# Designing a nanobody against Lachnospiraceae Prp

The target is the ribosomal processing cysteine protease Prp from Lachnospiraceae: MMTKIKITNVPGYCHIRIEGHAGYGFANLLPEGNDIVCAAISVLGQTAAQCIMDMSEAGKVGIKEMTIKDALIDIKAIPKQIHKSELDIMVKTIKTGYELLAKAHPAYISLGWET

The starting nanobody, numbered sequentially along the chain: QVQLQESGGGLVQAGGSLRLSCAASGRNLSINAMGWYRQAPGKERELVATIYGEDIPRYADSVRGRFTIARDNAKNTVYLQMNSLNPEDTAVYYCNADMFEENSDIVYDYWGQGTQVTVSS

A model of the two together, with the target as the first chain:
């Protein structure tokens, strides 16, 4: 079982998609490593979502789409030109977090970056 | 032309309730975030509540549990149910929406004219 993280961050467009079974199957099967990995995936995904909502509320990005539900976070955001660098730093931070997690638990995480 | 029209403000006693409405009018714009901000005299405008998509609400800590945001996407209308009002809720309440054209990644940030909410002690 593997969570898929795809991030596209190009001029004028950011798409963050985190999909896969996050905790229900692992809680029922009781593997200790899987619970820790699902928790880390969820915190990073929720952090990305919270940061983008904070930026939207500050007038720095527009949210074109946002879905947050079991096993799916899917966000499409449009940065205002003068605030693009703030979004870029946030996205780089989230990418680094997922890269560290994927190095520690490569059987559980698939990464796809597009720039 | 796009417009946001607020309604439902007024005077209410402490402990009372009001329901604000904001209807977006205009053609062929996608709206994915709508919300309410407020500004009391001498203070900065602050978030009250916003809703992303159909079902992702966010609330300022000061209104959590008392206010409920809901959206009717078929009508491009957002509602703010305000319960257990206190005098510190007195402010002009502004509707806000981020709007996108179907074939564009250009963001249009629109604000309503505001509606006064006054809570008497």
């Amino acid at each position: 079982m593997m969570t898929k993280i795809k991030i596209t961050n190009v001029p004028g467009y950011c798409h963050i998609r985190i999909e896969g079974h996050a905790g229900y199957g692992f809680a029922n099967l009781l593997p200790e490593g899987n619970d820790i990995v699902c928790a880390a995936i969820s915190v990073l995904g929720q952090t990305a979502a919270q940061c983008i909502m904070d930026m939207s509320e500050a007038g720095k990005v527009g949210i074109k789409e946002m879905t947050i539900k079991d096993a799916l976070i899917d966000i499409k955001a449009i940065p205002k030109q003068i605030h693009k660098s703030e979004l870029d730093i946030m996205v780089k931070t989230i990418k680094t977090g997922y890269e560290l997690l994927a190095k520690a638990h490569p059987a559980y995480i698939s990464l796809g970056w597009e720039t | 032309q796009v417009q946001l029209q607020e309604s439902g403000g007024g005077l209410v006693q402490a402990g009372g309730s009001l329901r604000l409405s904001c209807a977006a009018s205009g053609r062929n714009l996608s709206i994915n975030a709508m919300g309410w901000y407020r500004q009391a005299p001498g203070k900065e405008r602050e978030l009250v509540a916003t809703i992303y998509g159909e079902d992702i609400p966010r609330y300022a800590d000061s209104v959590r549990g008392r206010f409920t945001i809901a959206r009717d996407n078929a009508k491009n209308t957002v509602y703010l149910q305000m319960n257990s009002l206190n005098p510190e809720d007195t402010a002009v309440y502004y509707c806000n929406a981020d709007m996108f054209e179907e074939n564009s990644d250009i963001v249009y940030d629109y604000w309503g004219q505001g509606t006064q909410v006054t809570v008497s002690s």

Every structure here, and every rise, fall or tie in binding, is computed rather than measured.

## Step 1: R58S and D105K

Carrying R58S and D105K, the binder is predicted to bind far worse than the starting design, which stays the incumbent. Arg58 in CDR2 forms salt bridges with the target's Asp54 and Glu57, and Asp105 in CDR3 pairs with target Lys64. The variant cannot be placed reliably. Losing those charge pairs is a plausible cause, though the replacements cannot be judged separately.

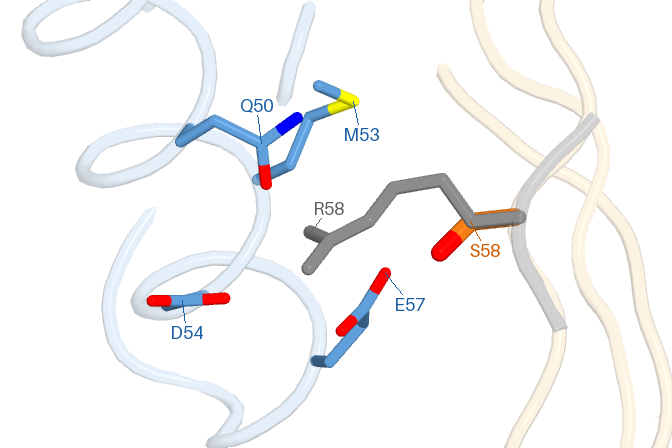
R58S laid onto the earlier pose, with the old side chain gray, the new one orange, and target Gln50, Met53, Asp54 and Glu57 blue. Here and below, any dashes link polar atoms that lie close in one sampled model; the description keeps to bonds found in a majority of the models.

## Step 2: N28G, Y52F and D98Q

The N28G/Y52F/D98Q mutant is expected to bind more avidly than the incumbent, and replaces it. In CDR2, Phe52 gives up tyrosine's hydrogen bonds but keeps its packing against target Met53, Glu57, Ile63 and Met66, and adds Ser56. The binder's Thr50 now hydrogen-bonds to Glu57.

In CDR3, Asp98 only grazes the target, whereas Gln98 hydrogen-bonds to its Ser56 and Val61 backbone. A longer, neutral side chain that can donate hydrogen bonds probably suits this spot. Position 28 in CDR1 makes no lasting contact either way.

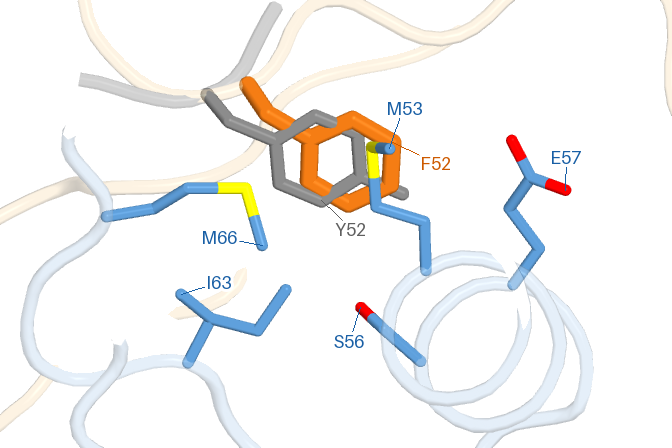
Y52F beside target Met53, Ser56, Glu57, Ile63 and Met66.

## Step 3: N32R and F52L

With N32R and F52L, predicted binding heads sharply downward. The incumbent's Asn32, in CDR1, hydrogen-bonds to the backbone of target Lys64, while its Phe52 spans helix and strand residues. No dependable pose emerges, so I can only infer that arginine is too bulky, that leucine covers too little surface, or both.

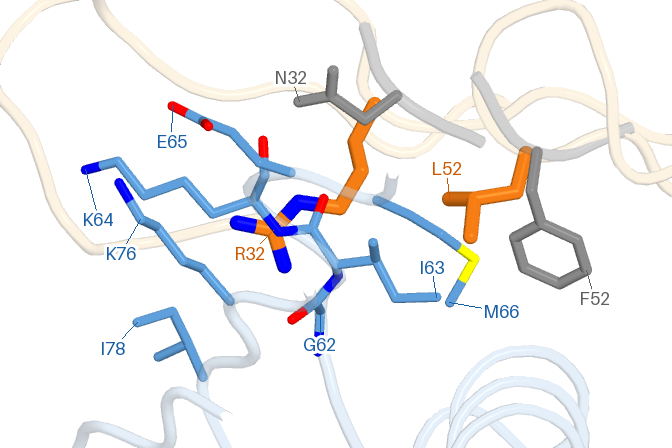
F52L and N32R laid onto the earlier pose, near target Ile63, Lys64 and Met66.

## Step 4: F52E and S104I

The F52E/S104I variant is predicted to bind far less tightly than the incumbent, and its placement is uncertain. Glu52 would put a negative charge among the target's Met53, Ile63 and Met66, beside acidic Glu57, which looks costly. The binder's Ser104 in CDR3 bonds to target Lys64 through its backbone, so isoleucine's effect is harder to read.

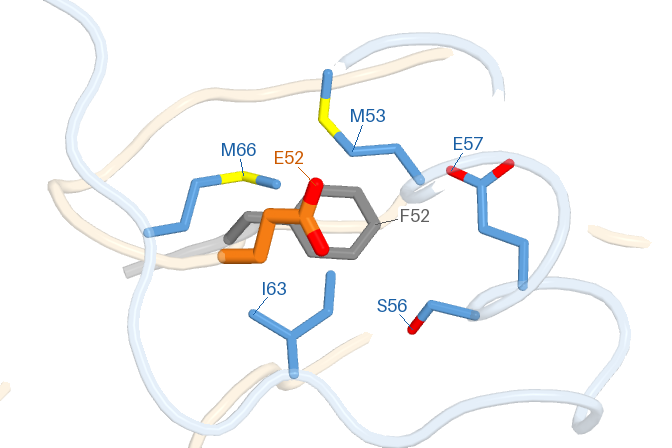
F52E on the earlier pose, with target Met53, Glu57, Ile63 and Met66.

## Step 5: Q98W and F100N

Carrying Q98W and F100N in CDR3, the binder is severely impaired in modelled binding. Tryptophan is unlikely to reproduce the Gln98 hydrogen bonds, and small, polar asparagine is a poor substitute for the Phe100 ring lying against target Gly62, Ile63, Lys64 and Ile78. No trustworthy pose is available to check either idea.

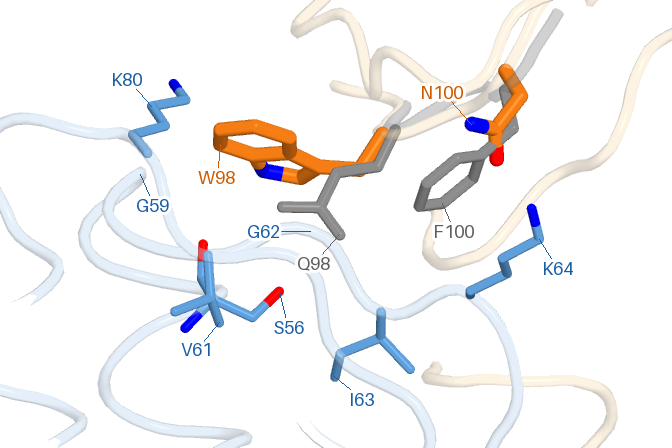
Q98W and F100N on the earlier pose, near target Ser56, Val61, Ile63 and Lys64.

## Step 6: L29F and A33V

The L29F/A33V mutant is computed to bind more avidly, and becomes the incumbent. Both positions lie in CDR1. Ala33 merely brushes target Ser56, while Val33 packs against target Ile63, suggesting that the branched side chain fills spare room. Residue 29 has no steady contact before or after. The gain comes even though the binder's Arg58 loses its hydrogen bond to the target's Gln50 side chain.

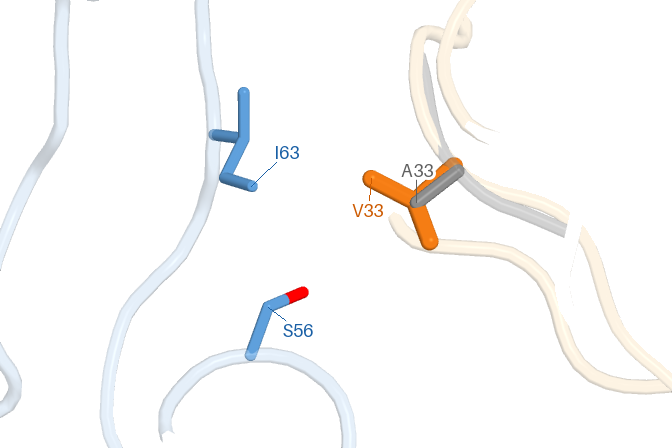
A33V with target Ser56 and Ile63.

## Step 7: Q98F, F100E and D109E

For Q98F, F100E and D109E, all in CDR3, the predicted direction is steeply downward, with no reliable pose. Phe98 has no side-chain groups to bond with target Ser56 or the Val61 and Ile63 backbone, and Glu100 puts a charge in place of a packing ring. Glu109 keeps the charge that pairs Asp109 with target Lys80, so it seems the mildest replacement.

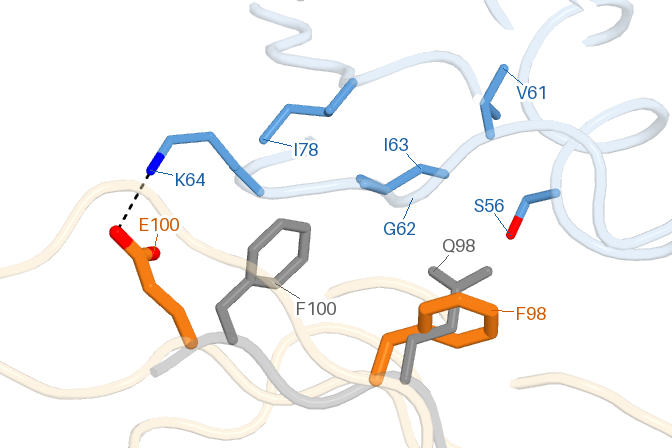
Q98F and F100E near target Ser56, Val61, Ile63, Lys64 and Ile78.

## Step 8: R58Y and V107I

The R58Y/V107I variant is expected to bind much less tightly than the incumbent. Neutral tyrosine cannot preserve the Arg58 salt bridges to target Asp54 and Glu57. Val107 in CDR3 only skims target Gly62 and Lys80, so I suspect position 58, although the modelled complex is too uncertain to confirm that.

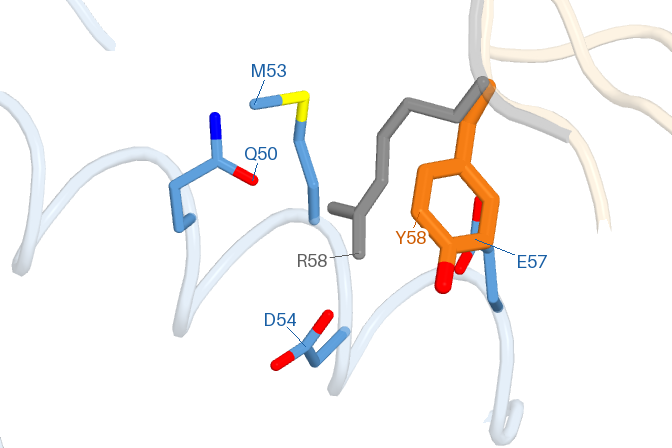
R58Y on the earlier pose, with target Gln50, Met53, Asp54 and Glu57.

## Step 9: P57T and M99A

Carrying P57T and M99A, the binder is improved in predicted binding and takes over as incumbent. Neither position 57 in CDR2 nor 99 in CDR3 holds a steady target contact, before or after, so their contacts do not explain the result. Elsewhere, the binder's Asn32 gains a hydrogen bond to the target's Ile63 backbone, perhaps because the loops settle differently.

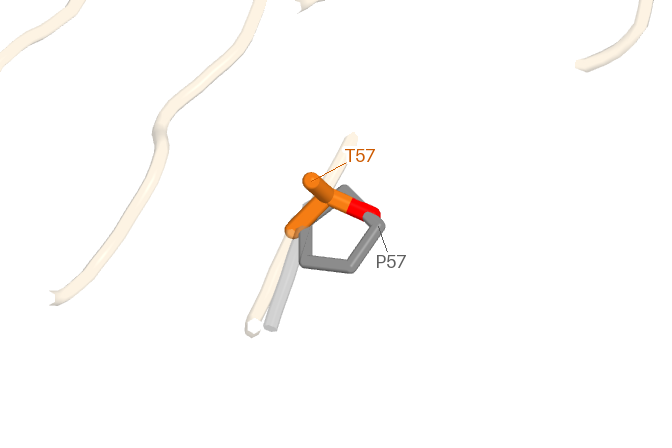
P57T, with no target residue close enough to draw.

## Step 10: F52Y and F100R

The F52Y/F100R mutant is predicted to bind less avidly than the incumbent. Tyr52 regains its hydrogen bonds to target Glu57 and the Met53 backbone, but Arg100 keeps only Lys64 among the target residues that Phe100 covers. The binder also loses the Gln98 bond to Val61, the Ser104 bond to Lys64 and the Asp105 packing against Ile78. That pattern suggests a loosened CDR3.

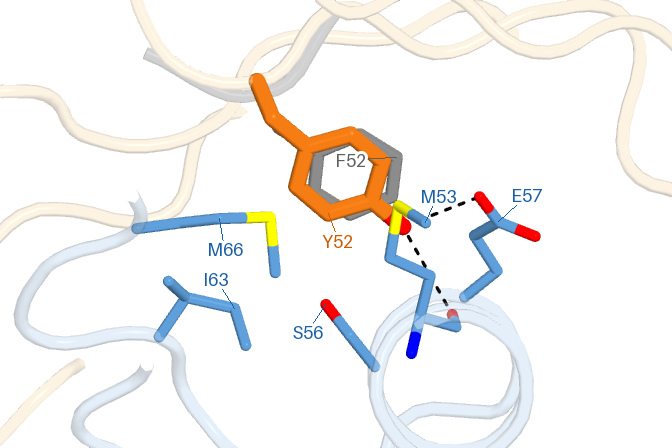
F52Y among target Met53, Ser56, Glu57, Ile63 and Met66.

## Step 11: F52W and S104T

With F52W and S104T, computed binding stays about level, and the incumbent is kept. Trp52 preserves the Phe52 packing and adds a hydrogen bond to target Ser56, but the binder's Gln98 loses its own bond to that side chain. Thr104 also drops the backbone bond to target Lys64. A larger ring apparently fits, and the gains and losses may cancel.

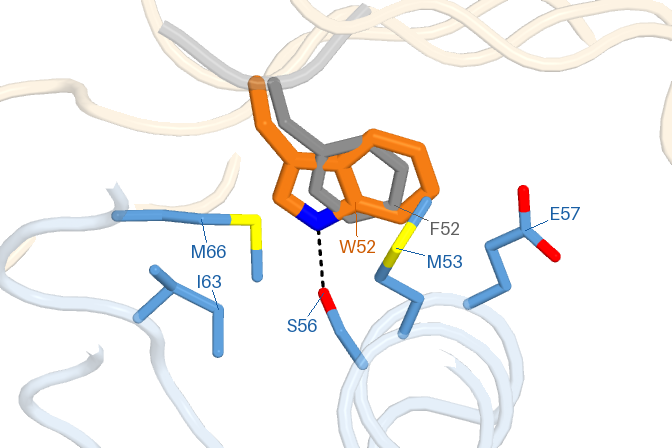
F52W with target Met53, Ser56, Glu57, Ile63 and Met66.

## Step 12: I56Q and D105F

The I56Q/D105F variant is expected to bind less tightly than the incumbent. Ile56 in CDR2 rests on target Met66 and Ile68, whereas polar Gln56 retains only Ile68. Phe105 keeps contact with target Ile78 and reaches Tyr13, but forfeits the Lys64 salt bridge. The added packing seemingly fails to repay those losses.

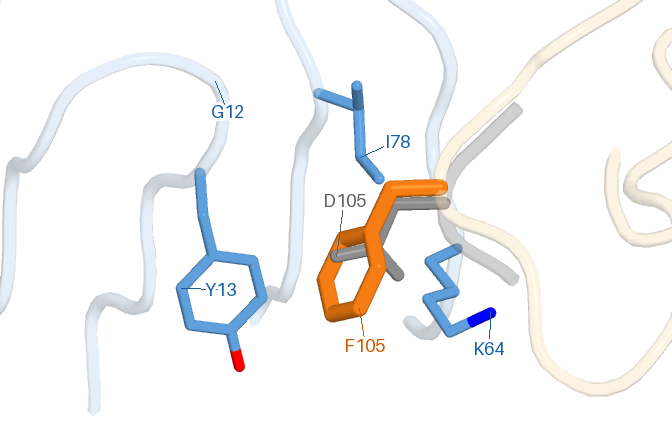
D105F near target Gly12, Tyr13, Lys64 and Ile78.

## Step 13: S104K and D109S

Carrying S104K and D109S, the binder is impaired in predicted binding relative to the incumbent. Lys104 retains the backbone hydrogen bond to target Lys64, but short, neutral Ser109 hardly reaches target Lys80, and that salt bridge disappears. The binder's Gln98 also lets go of the target's Val61 and Ile63 backbone. Either loss could contribute.

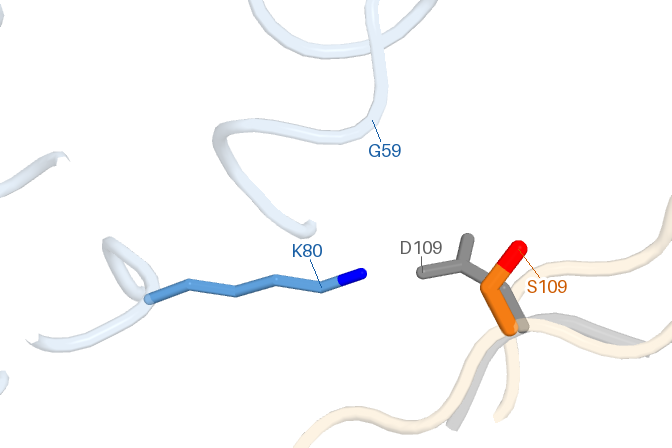
D109S with target Gly59 and Lys80.

## Step 14: R58G, F100L and D105N

The R58G/F100L/D105N mutant is computed to bind far less avidly than the incumbent. These replacements remove the charges facing target Asp54, Glu57 and Lys64, and shrink the side chain lying over its Gly62 and Ile63. No convincing pose is found, plausibly because CDR2 and CDR3 are weakened together.

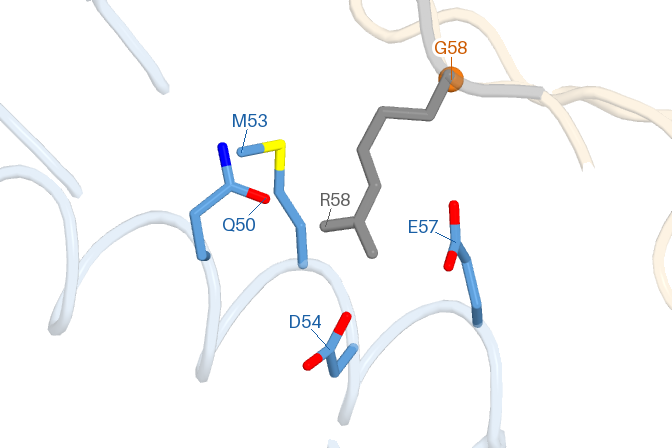
R58G on the earlier pose, beside target Gln50, Met53, Asp54 and Glu57.

## Step 15: T50R and F100N

T50R with F100N sends predicted binding sharply downward. In CDR2, Arg50 still leans on target Glu57 but trades threonine's hydrogen bond there for one to Ser56. Asn100 packs only against target Lys64, and the binder's Phe52 loses touch with Glu57. New packing by its Asn32 and Val107 apparently cannot compensate.

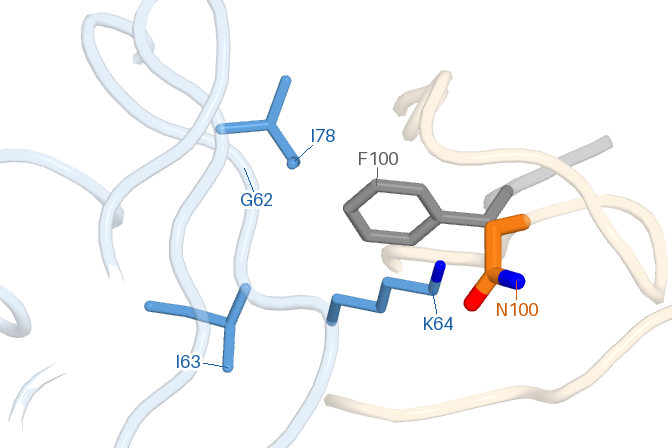
F100N against target Gly62, Ile63, Lys64 and Ile78.

## Step 16: F52G and D109E

The F52G/D109E variant is predicted to bind far less tightly than the incumbent. The binder adopts a different pose, with Gly52 just grazing target Pro11 and Gln81, and Glu109 lacking any steady partner. Removing the ring probably removes an anchor, though a cost from the longer acid cannot be excluded.

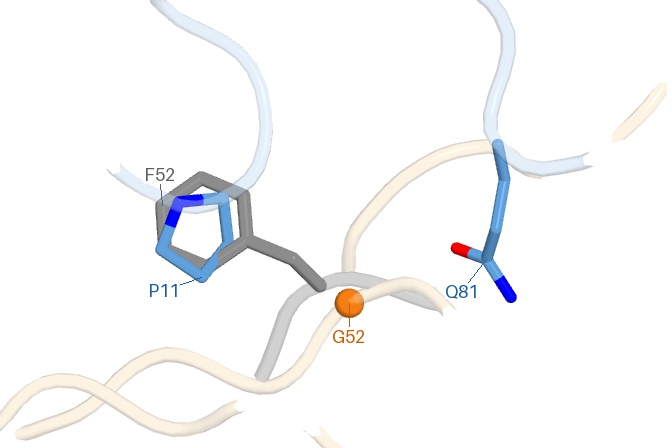
F52G, with the old binder laid onto the new pose, near target Pro11 and Gln81.

## Step 17: E54D and Q98E

Carrying E54D and Q98E, the binder is greatly impaired in modelled binding. Its residue 54, in CDR2, makes no lasting contact in either form. Gln98 bonds to the backbone of target Ser56, Val61 and Ile63, whereas Glu98 sits against target Lys80 and Gln81 in an altered pose. Glutamate has glutamine's shape without its donor group, which suggests that the amide matters.

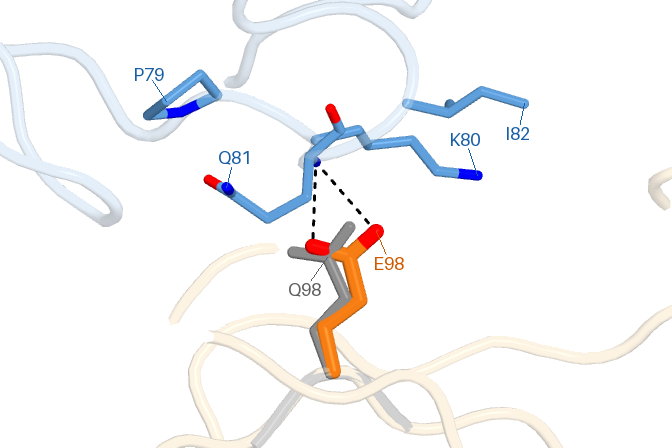
Q98E, with the old binder laid onto the new pose, near target Pro79, Lys80, Gln81 and Ile82.

## Step 18: R58K and F100L

The R58K/F100L mutant is expected to bind less avidly than the incumbent. Lys58 preserves the salt bridges to target Asp54 and Glu57 but loses arginine's hydrogen bond to the Gln50 backbone. Leu100 keeps target Lys64 and Ile78 while giving up Gly62 and Ile63. The binder's Val107 picks up Ile78, and its Ser104 releases Lys64. Conserving charge and hydrophobicity seems insufficient without the shape.

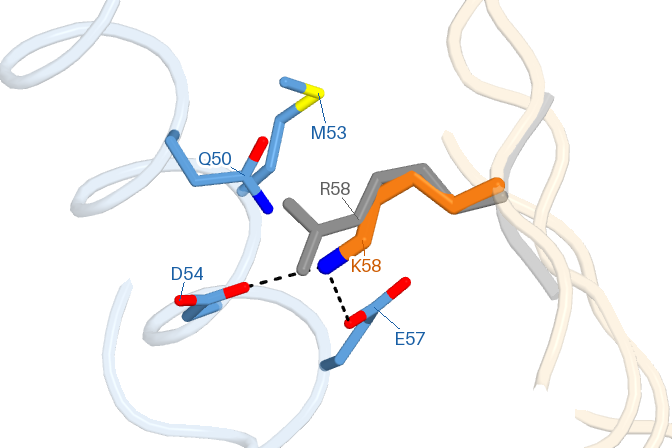
R58K with target Gln50, Met53, Asp54 and Glu57.

## What this target wants from a binder

The best design is the one from step 9, carrying N28G, L29F, A33V, Y52F, P57T, D98Q and M99A. It is predicted to bind far better than the start, with a confidently modelled interface.

Its sequence: QVQLQESGGGLVQAGGSLRLSCAASGRGFSINVMGWYRQAPGKERELVATIFGEDITRYADSVRGRFTIARDNAKNTVYLQMNSLNPEDTAVYYCNAQAFEENSDIVYDYWGQGTQVTVSS

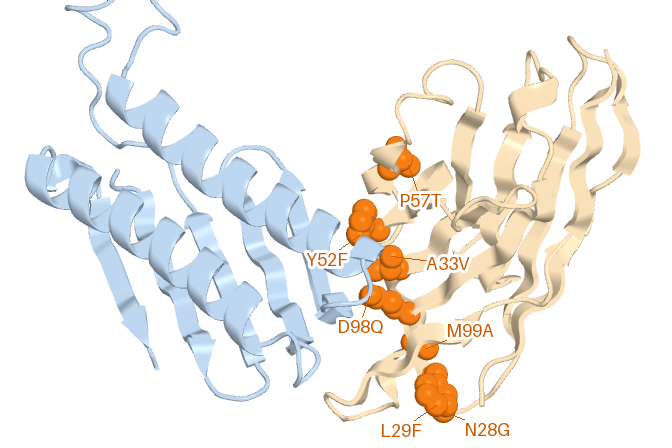
The final complex, with the target pale blue, the binder pale orange and side chains that differ from the start as orange spheres.

No replacement is tested alone, so the preferences at each position are inferences. The predictions favor aromatic rings at binder positions 52 and 100. Phe52 covers target Met53, Glu57, Ile63 and Met66, where tyrosine and tryptophan also fit, and Phe100 lies across the target's strand residues Gly62 to Lys64 and Ile78. The binder's Val33 and Ile56 add aliphatic packing.

For polar contacts, the predictions favor neutral amides, Gln98 and Asn32, facing the target's backbone, and a small hydroxyl at Thr50 facing its Glu57. They also favor complementary charges: Arg58 opposite target Asp54 and Glu57, Asp105 opposite Lys64, and Asp109 opposite Lys80.

The computed results argue against non-aromatic residues at 52 or 100, acidic or aromatic residues at 98, and neutralizing or reversing the binder's paired charges.